# Reading a minibinder's interface with a DUF5606 protein

The surface this binder covers is built mostly from strands, with loops and short helical stretches alongside, and it mixes nonpolar side chains with polar and charged ones. It belongs to a DUF5606 domain-containing protein from Saprospirales. The binder, an 82-residue minibinder, meets it with helices 1 and 3.

Target sequence: MNIKDLVVVTGIPGIQRIAASRNNGMMVEDLDSGKVHFASIRKHQFSPLESISIYTDDSDAVELKAVLQSMLDNLEETPPVPPNSKPEDLRMYFSKILPNYDRDQVHVSDIKKLIRWFHFLNERGFLTAAADEEE

Starting binder: DDANRDKDLSDARIAAAKIIFAAFDGDLDELGKWLAKLKRIIDELDRNPEKVASEESRRQFALIKRLYAKYLRQYKEAIANQ

Backbone model:
């Protein structure tokens, strides 16, 4: 999967592509429309997908790309529940994807976000190959 | 509402964003500069935990620390491979 130029920006829905840096912000591209817009450094927090980790037990963590790969590997047997599902259903799904996830630090809202990110990335072909990444 | 805590965390957020921008640009001098600045802010916040007392502030600070560790590793690898 190729996620190295992808970023989540607070206040902007969905996953964006980094297009250019500026002194006071970043130009980010909407992956659906291809439109590029400015995200101010003072208004937004930037989270590159490569820098995101999911907490597990024993004070450990796994990278987001490993979790996304697990979701893809289990897609036929255990498809993601809808992101607006009840918290119990969301936790049950995620327990099958990452059985040792830290339930105190990984909130239901994080699981909803992960499911939305998975569908977004999978539908656009970002998850179809692991050629550039190793687990 | 903790104005001083918000300012210190805001400065950390800005430094973290500058790190992301510098890494995207491949600008190792700028990357090193902002890594050093973010390190100083992280050390200050670690010494003054009352400045990140709310759950939201703790989550944001944890994200910034993880970002710092990842880009520091990337920076060191880039320097070693020059």
């Amino acid at each position: 999967m190729n996620i190295k130029d992808l970023v989540v920006v607070t206040g902007i829905p969905g996953i964006q592509r980094i297009a250019a840096s500026r002194n006071n912000g970043m130009m980010v591209e909407d992956l659906d429309s291809g439109k590029v817009h400015f995200a101010s450094i003072r208004k937004h927090q930037f989270s590159p997908l490569e820098s995101i980790s999911i907490y597990t037990d024993d004070s450990d963590a796994v990278e987001l790309k490993a979790v996304l790969q697990s979701m893809l590997d289990n897609l036929e047997e255990t498809p993601p529940v809808p992101p607006n599902s009840k918290p119990e259903d969301l936790r049950m799904y995620f327990s099958k994807i990452l059985p040792n996830y830290d339930r105190d630090q990984v909130h239901v809202s994080d699981i909803k976000k992960l499911i939305r990110w998975f569908h977004f990335l999978n539908e656009r072909g970002f998850l179809t190959a692991a050629a550039d990444e190793e687990e | 509402d903790d104005a001083n805590r918000d300012k210190d965390l805001s400065d950390a957020r800005i430094a973290a964003a500058k790190i992301i921008f510098a890494a995207f640009d491949g600008d190792l001098d700028e990357l090193g500069k902002w890594l050093a600045k973010l390190k100083r802010i992280i050390d200050e916040l670690d010494r003054n935990p009352e400045k990140v007392a709310s759950e939201e502030s703790r989550r944001q600070f944890a994200l910034i620390k993880r970002l710092y560790a990842k880009y520091l590793r990337q920076y060191k690898e880039a320097i070693a491979n020059q």

Every structure and outcome here is computed rather than measured. Each step edits the working design, meaning the best binder so far, and is compared with it.

## Step 1

Would F24->S tighten or loosen the grip on the target?

Loosen it, the prediction says. On helix 1, the binder's F24 rests against target strand residues I18 and A20. The serine variant cannot be placed reliably, so its contacts are unknown, but losing a large nonpolar side chain is a plausible cause.

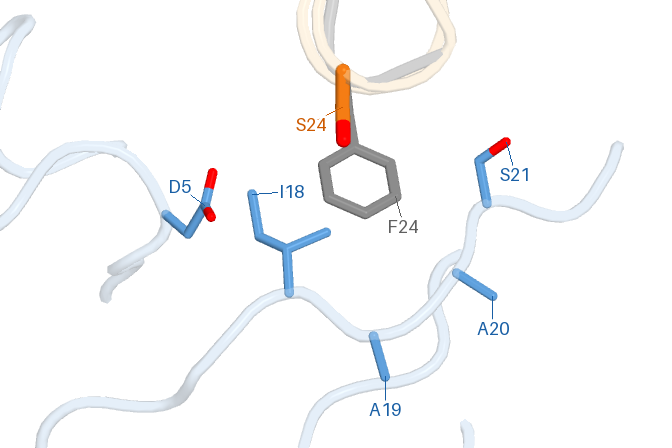
F24->S laid onto the earlier design's pose, with the old side chain gray, the new one orange and target residues, including I18 and A20, blue. These views use one predicted model apiece and draw its polar contacts as dashes; only those that persist from model to model count as bonds in the text.

## Step 2

How would R13->Y with F24->Y change the interaction with the target?

It likely wouldn't change it, as modelled. These helix 1 tyrosines keep the old partners: target Q45 for position 13, and target I18 and A20 for position 24. The preserved aromatic ring at 24 may explain the tolerance. Neither edit is kept.

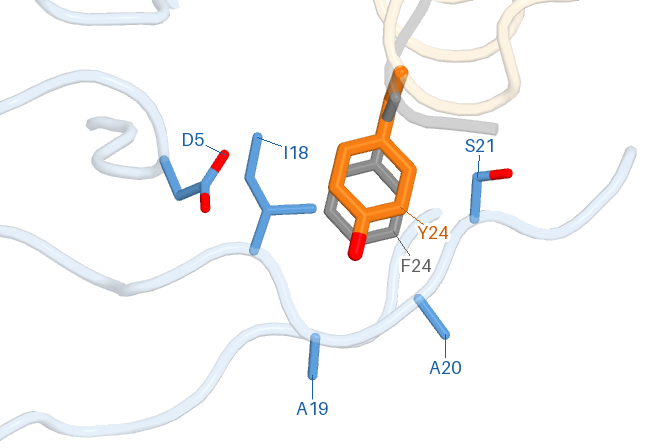
F24->Y beside target D5, I18, A19, A20 and S21.

## Step 3

Would R13->E with R59->H be a gain or a loss for binding?

A predicted loss. Binder R13 lies against target Q45, while R59, on helix 3, hydrogen-bonds to target H107 and forms a salt bridge with D110. The variant has no dependable pose. Giving up that charge pairing could matter, but the two edits cannot be separated.

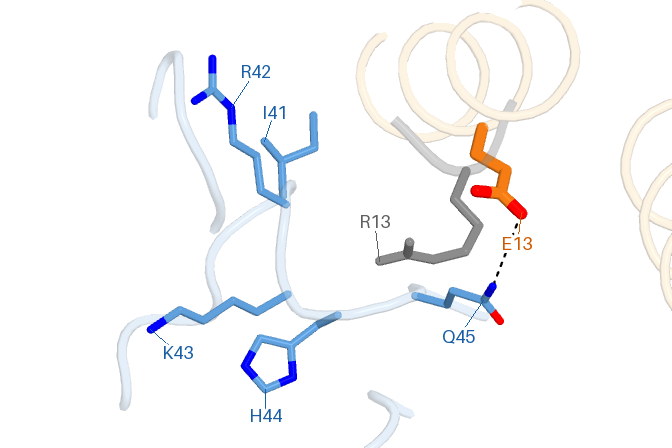
R13->E near target I41, R42 and Q45.

## Step 4

Is Q60->S with K70->Y an upgrade?

Yes, a large predicted upgrade. On helix 3, Q60 only grazes target Q45, whereas the shorter S60 hydrogen-bonds to it. Binder K70 bonds to the backbone of target E50, touches S51 and pairs with E63. Its replacement, Y70, lies against both E50 and S51 and hydrogen-bonds to E50.

Binder R73 takes over the salt bridge to target E63, and binder I20 gains contact with target M26. The interface seems to add packing without sacrificing a charge pair, though neither edit can claim the credit alone. Both enter the working design.

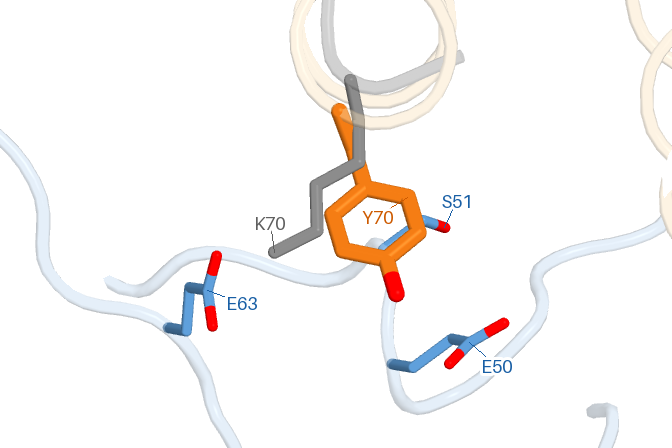
K70->Y with target E50, S51 and E63.

## Step 5

F24->M would impair recognition of the target. True?

True, predicted recognition suffers badly. In the working design, F24 spans target D5, I18, A19 and A20. Methionine keeps I18 and A20 and reaches S21, but gives up D5 and A19, while binder I20 loses target M26. A flexible nonpolar chain apparently cannot replace a broad ring here.

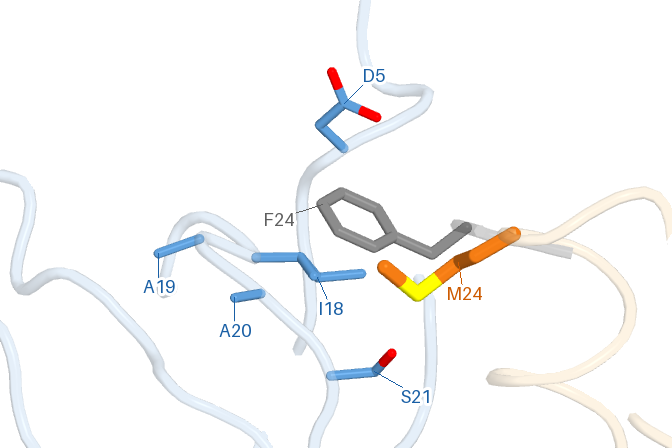
F24->M against target D5 and I18 through S21.

## Step 6

Would K18->Y with F21->Y tighten or loosen the grip?

Loosen it greatly, by prediction. On helix 1, position 18 trades a hydrogen bond with the backbone of target N23 for one with N24, plus contact with I41. Binder Y21 keeps the phenylalanine's partners, target S21, G25, M26 and I41, and adds a bond to the G25 backbone. Binder F24 loses target D5, but the contacts do not clearly explain so large a drop.

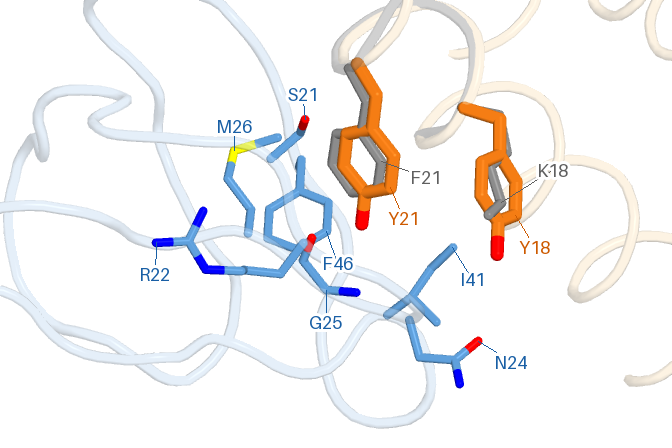
K18->Y and F21->Y among target S21, N24, G25, M26 and I41.

## Step 7

How would A17->L change the interaction?

It is expected to weaken it sharply. Binder A17, on helix 1, sits against target I41 and F46. Leucine keeps both and reaches G25, but its neighbors rearrange. Despite some new contacts elsewhere, binder K18, I20 and F21 lose their links to target N23, M26 and G25, respectively. The extra bulk probably disturbs a close fit.

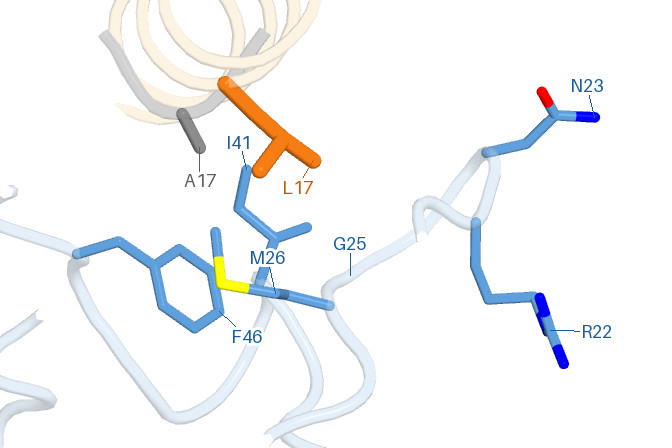
A17->L beside target G25, I41 and F46.

## Step 8

Would I20->G be a gain or a loss for binding?

A heavy computed loss. From helix 1, I20 nestles against target M26, F46 and P48, a nonpolar patch where glycine makes no lasting contact. Binder F24 also loses target A20, and binder Y71 loses target P48. The patch likely needs a fitting side chain, and glycine may also destabilize the helix.

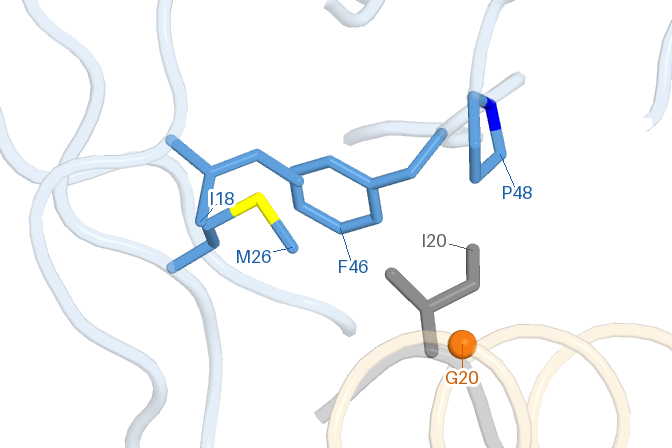
I20->G facing target I18, M26, F46 and P48.

## Step 9

Is F21->M an upgrade?

Yes, the prediction makes it a major one. Binder F21 touches target S21, G25, M26 and I41, while methionine retains only G25 and M26. Elsewhere, binder R13 gains contact with target Q45. The contacts alone do not explain the improvement, though a slimmer, flexible side chain may settle here more easily than a ring. M21 joins the working design.

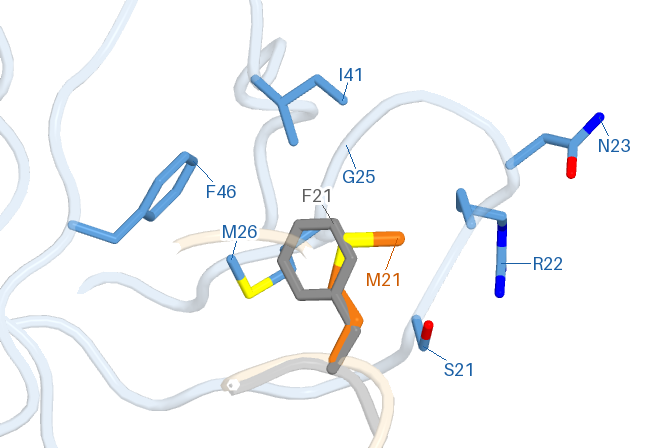
F21->M among target S21, G25, M26 and I41.

## Step 10

L63->M with Y71->R would impair recognition. True?

True, modelled recognition is impaired. Both sites are on helix 3. Position 63 only brushes target Q45 and S47 before and after, while position 71 exchanges packing against target P48 for a salt bridge with E50. An aromatic ring against proline may be worth more than that charge pair, although L63->M could contribute.

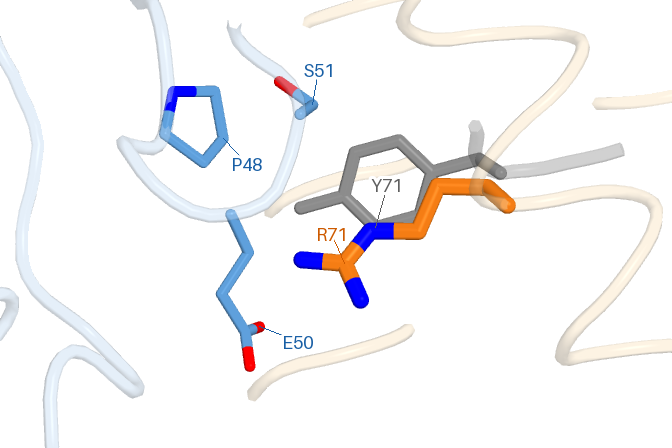
Y71->R near target P48, E50 and S51.

## Step 11

Would F24->N with Y70->Q tighten or loosen the grip?

Loosen it considerably, as computed. Binder N24 hardly reaches target I18 and S21, leaving the ring's broad footprint mostly uncovered. Binder Q70 still lies against target E50 and S51, but its hydrogen bonding moves from E50 to S51. Steps 1 and 5 make position 24 a likely contributor, without clearing Y70->Q.

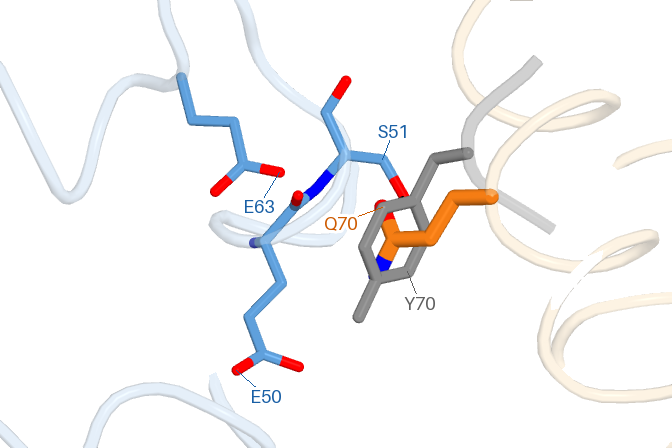
Y70->Q with target E50, S51 and E63.

## Step 12

How would I20->F with M21->Y change the interaction?

It would weaken it markedly, according to the prediction. Binder F20 keeps target M26 and P48 and reaches V7 and I18, but leaves F46. Binder Y21 keeps target M26, adds S21 and swaps packing against G25 for a bond to its backbone.

Nearby, binder F24 loses target A19 and A20, and binder D25 loses its bond to target S21. Two added rings may crowd this face of helix 1.

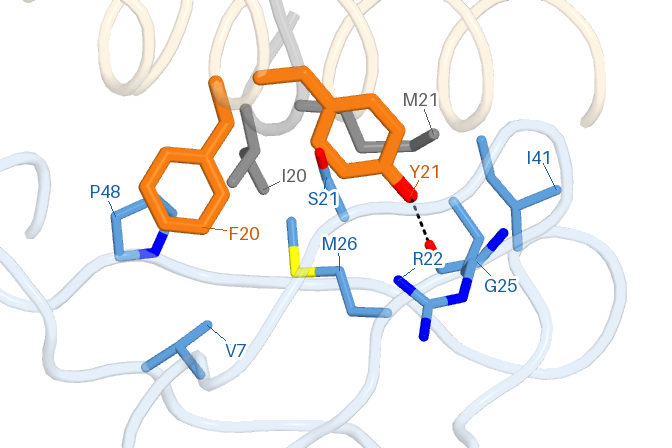
I20->F and M21->Y among target V7, S21, G25, M26 and P48.

## Step 13

Would F24->R with Y71->P be a gain or a loss for binding?

A large predicted loss. Binder R24 forms a salt bridge with target D5 and both touches I18 and bonds to its backbone, yet abandons A19 and A20. Binder P71 gives up target P48 and merely skims S51. The hydrogen bonds from binder D25 and Y70 also disappear. Both the lost aromatic packing and proline's tendency to disrupt helices could be responsible.

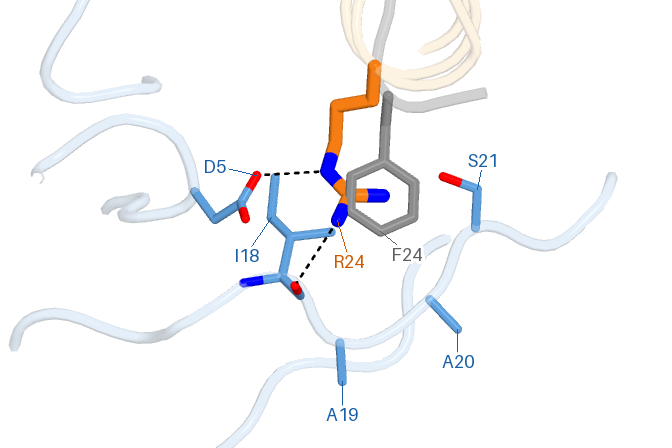
F24->R beside target D5, I18, A19 and A20.

## Step 14

Is D25->S with L67->Y an upgrade?

No, a steep downgrade in modelled binding. On helix 1, S25 loses the aspartate's hydrogen bond to target S21. On helix 3, L67 scarcely meets the target, whereas Y67 presses against target S47 and S51 and bonds to S47. However, binder S60 loses its bonds to target Q45, and binder Y71 shifts from target P48 to S51. The new contacts may come at the expense of more useful ones.

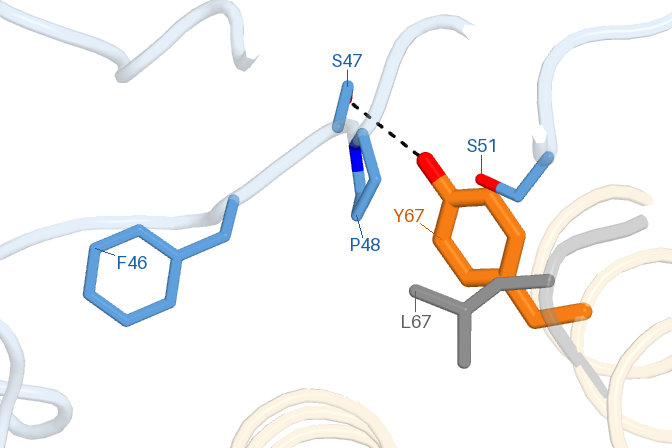
L67->Y facing target F46, S47, P48 and S51.

## Step 15

R66->Q would impair recognition. True?

Not true; recognition is predicted to improve. On helix 3, R66 leans on target Y55. Glutamine instead lies against target S53 and hydrogen-bonds to its backbone, suggesting that a shorter, neutral amide suits this strand. Q66 joins the working design.

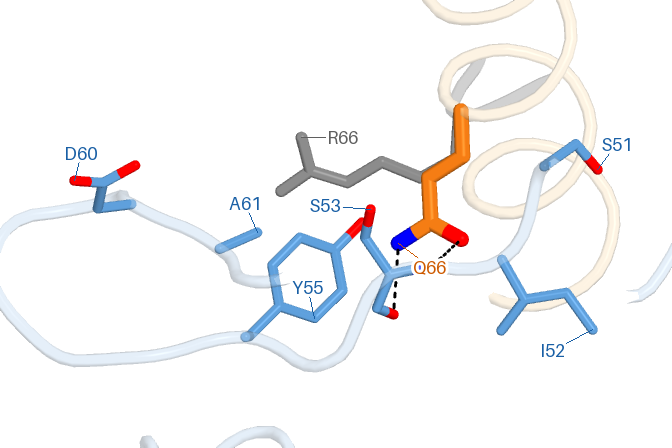
R66->Q near target I52, S53 and Y55.

## Step 16

Would D25->N with A62->E tighten or loosen the grip?

Likely neither, as modelled. Binder N25 preserves the hydrogen bond to target S21, so that bond appears not to need a charge. On helix 3, E62 bonds to target Y55, which alanine only grazes, while binder M21 loses target G25. These changes may be minor or may cancel out. Neither edit is kept.

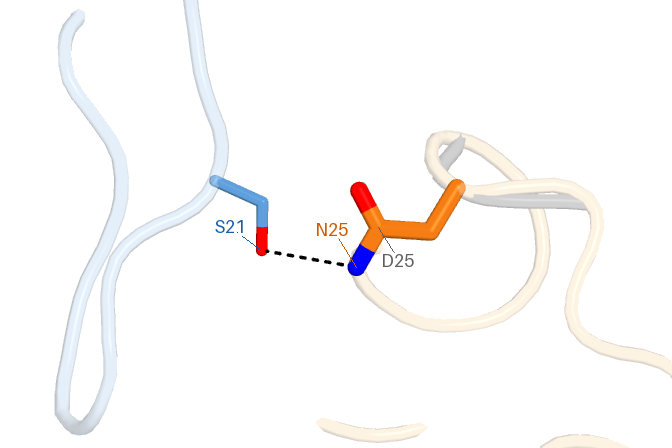
D25->N beside target S21.

## The resulting design

The best design overall comes from step 15 and carries F21->M, Q60->S, R66->Q and K70->Y. It is predicted to bind far better than the start, with a confidently modelled interface.

Final binder: DDANRDKDLSDARIAAAKIIMAAFDGDLDELGKWLAKLKRIIDELDRNPEKVASEESRRSFALIKQLYAYYLRQYKEAIANQ

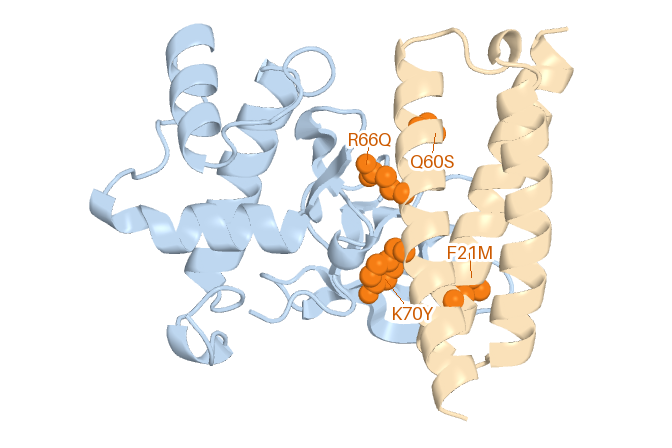
The final complex, with the target pale blue, the binder pale orange and side chains that differ from the start as orange spheres.

## What this target wants

On binder helix 1, the predictions favor nonpolar side chains of particular sizes. Small A17 fits against target I41 and F46, I20 covers target M26, F46 and P48, and flexible M21 meets target G25 and M26. Position 24 favors an aromatic ring over target I18 through A20. At position 25, aspartate or asparagine can bond to target S21.

On helix 3, they favor a more polar set. Binder S60 bonds to target Q45, Q66 to the backbone of target S53, and Y70 to target E50, while Y71 rests on target P48. Binder R59 and R73 pair with target D110 and E63, respectively. Of these, only Q66 is tested by a single edit.

The predictions argue against leucine's bulk at 17, glycine at 20, a ring at 21 and loss of the ring at 24. They also disfavor several variants that add a hydrogen bond or salt bridge while giving up packing, so weigh each new contact against what the rest of the interface loses.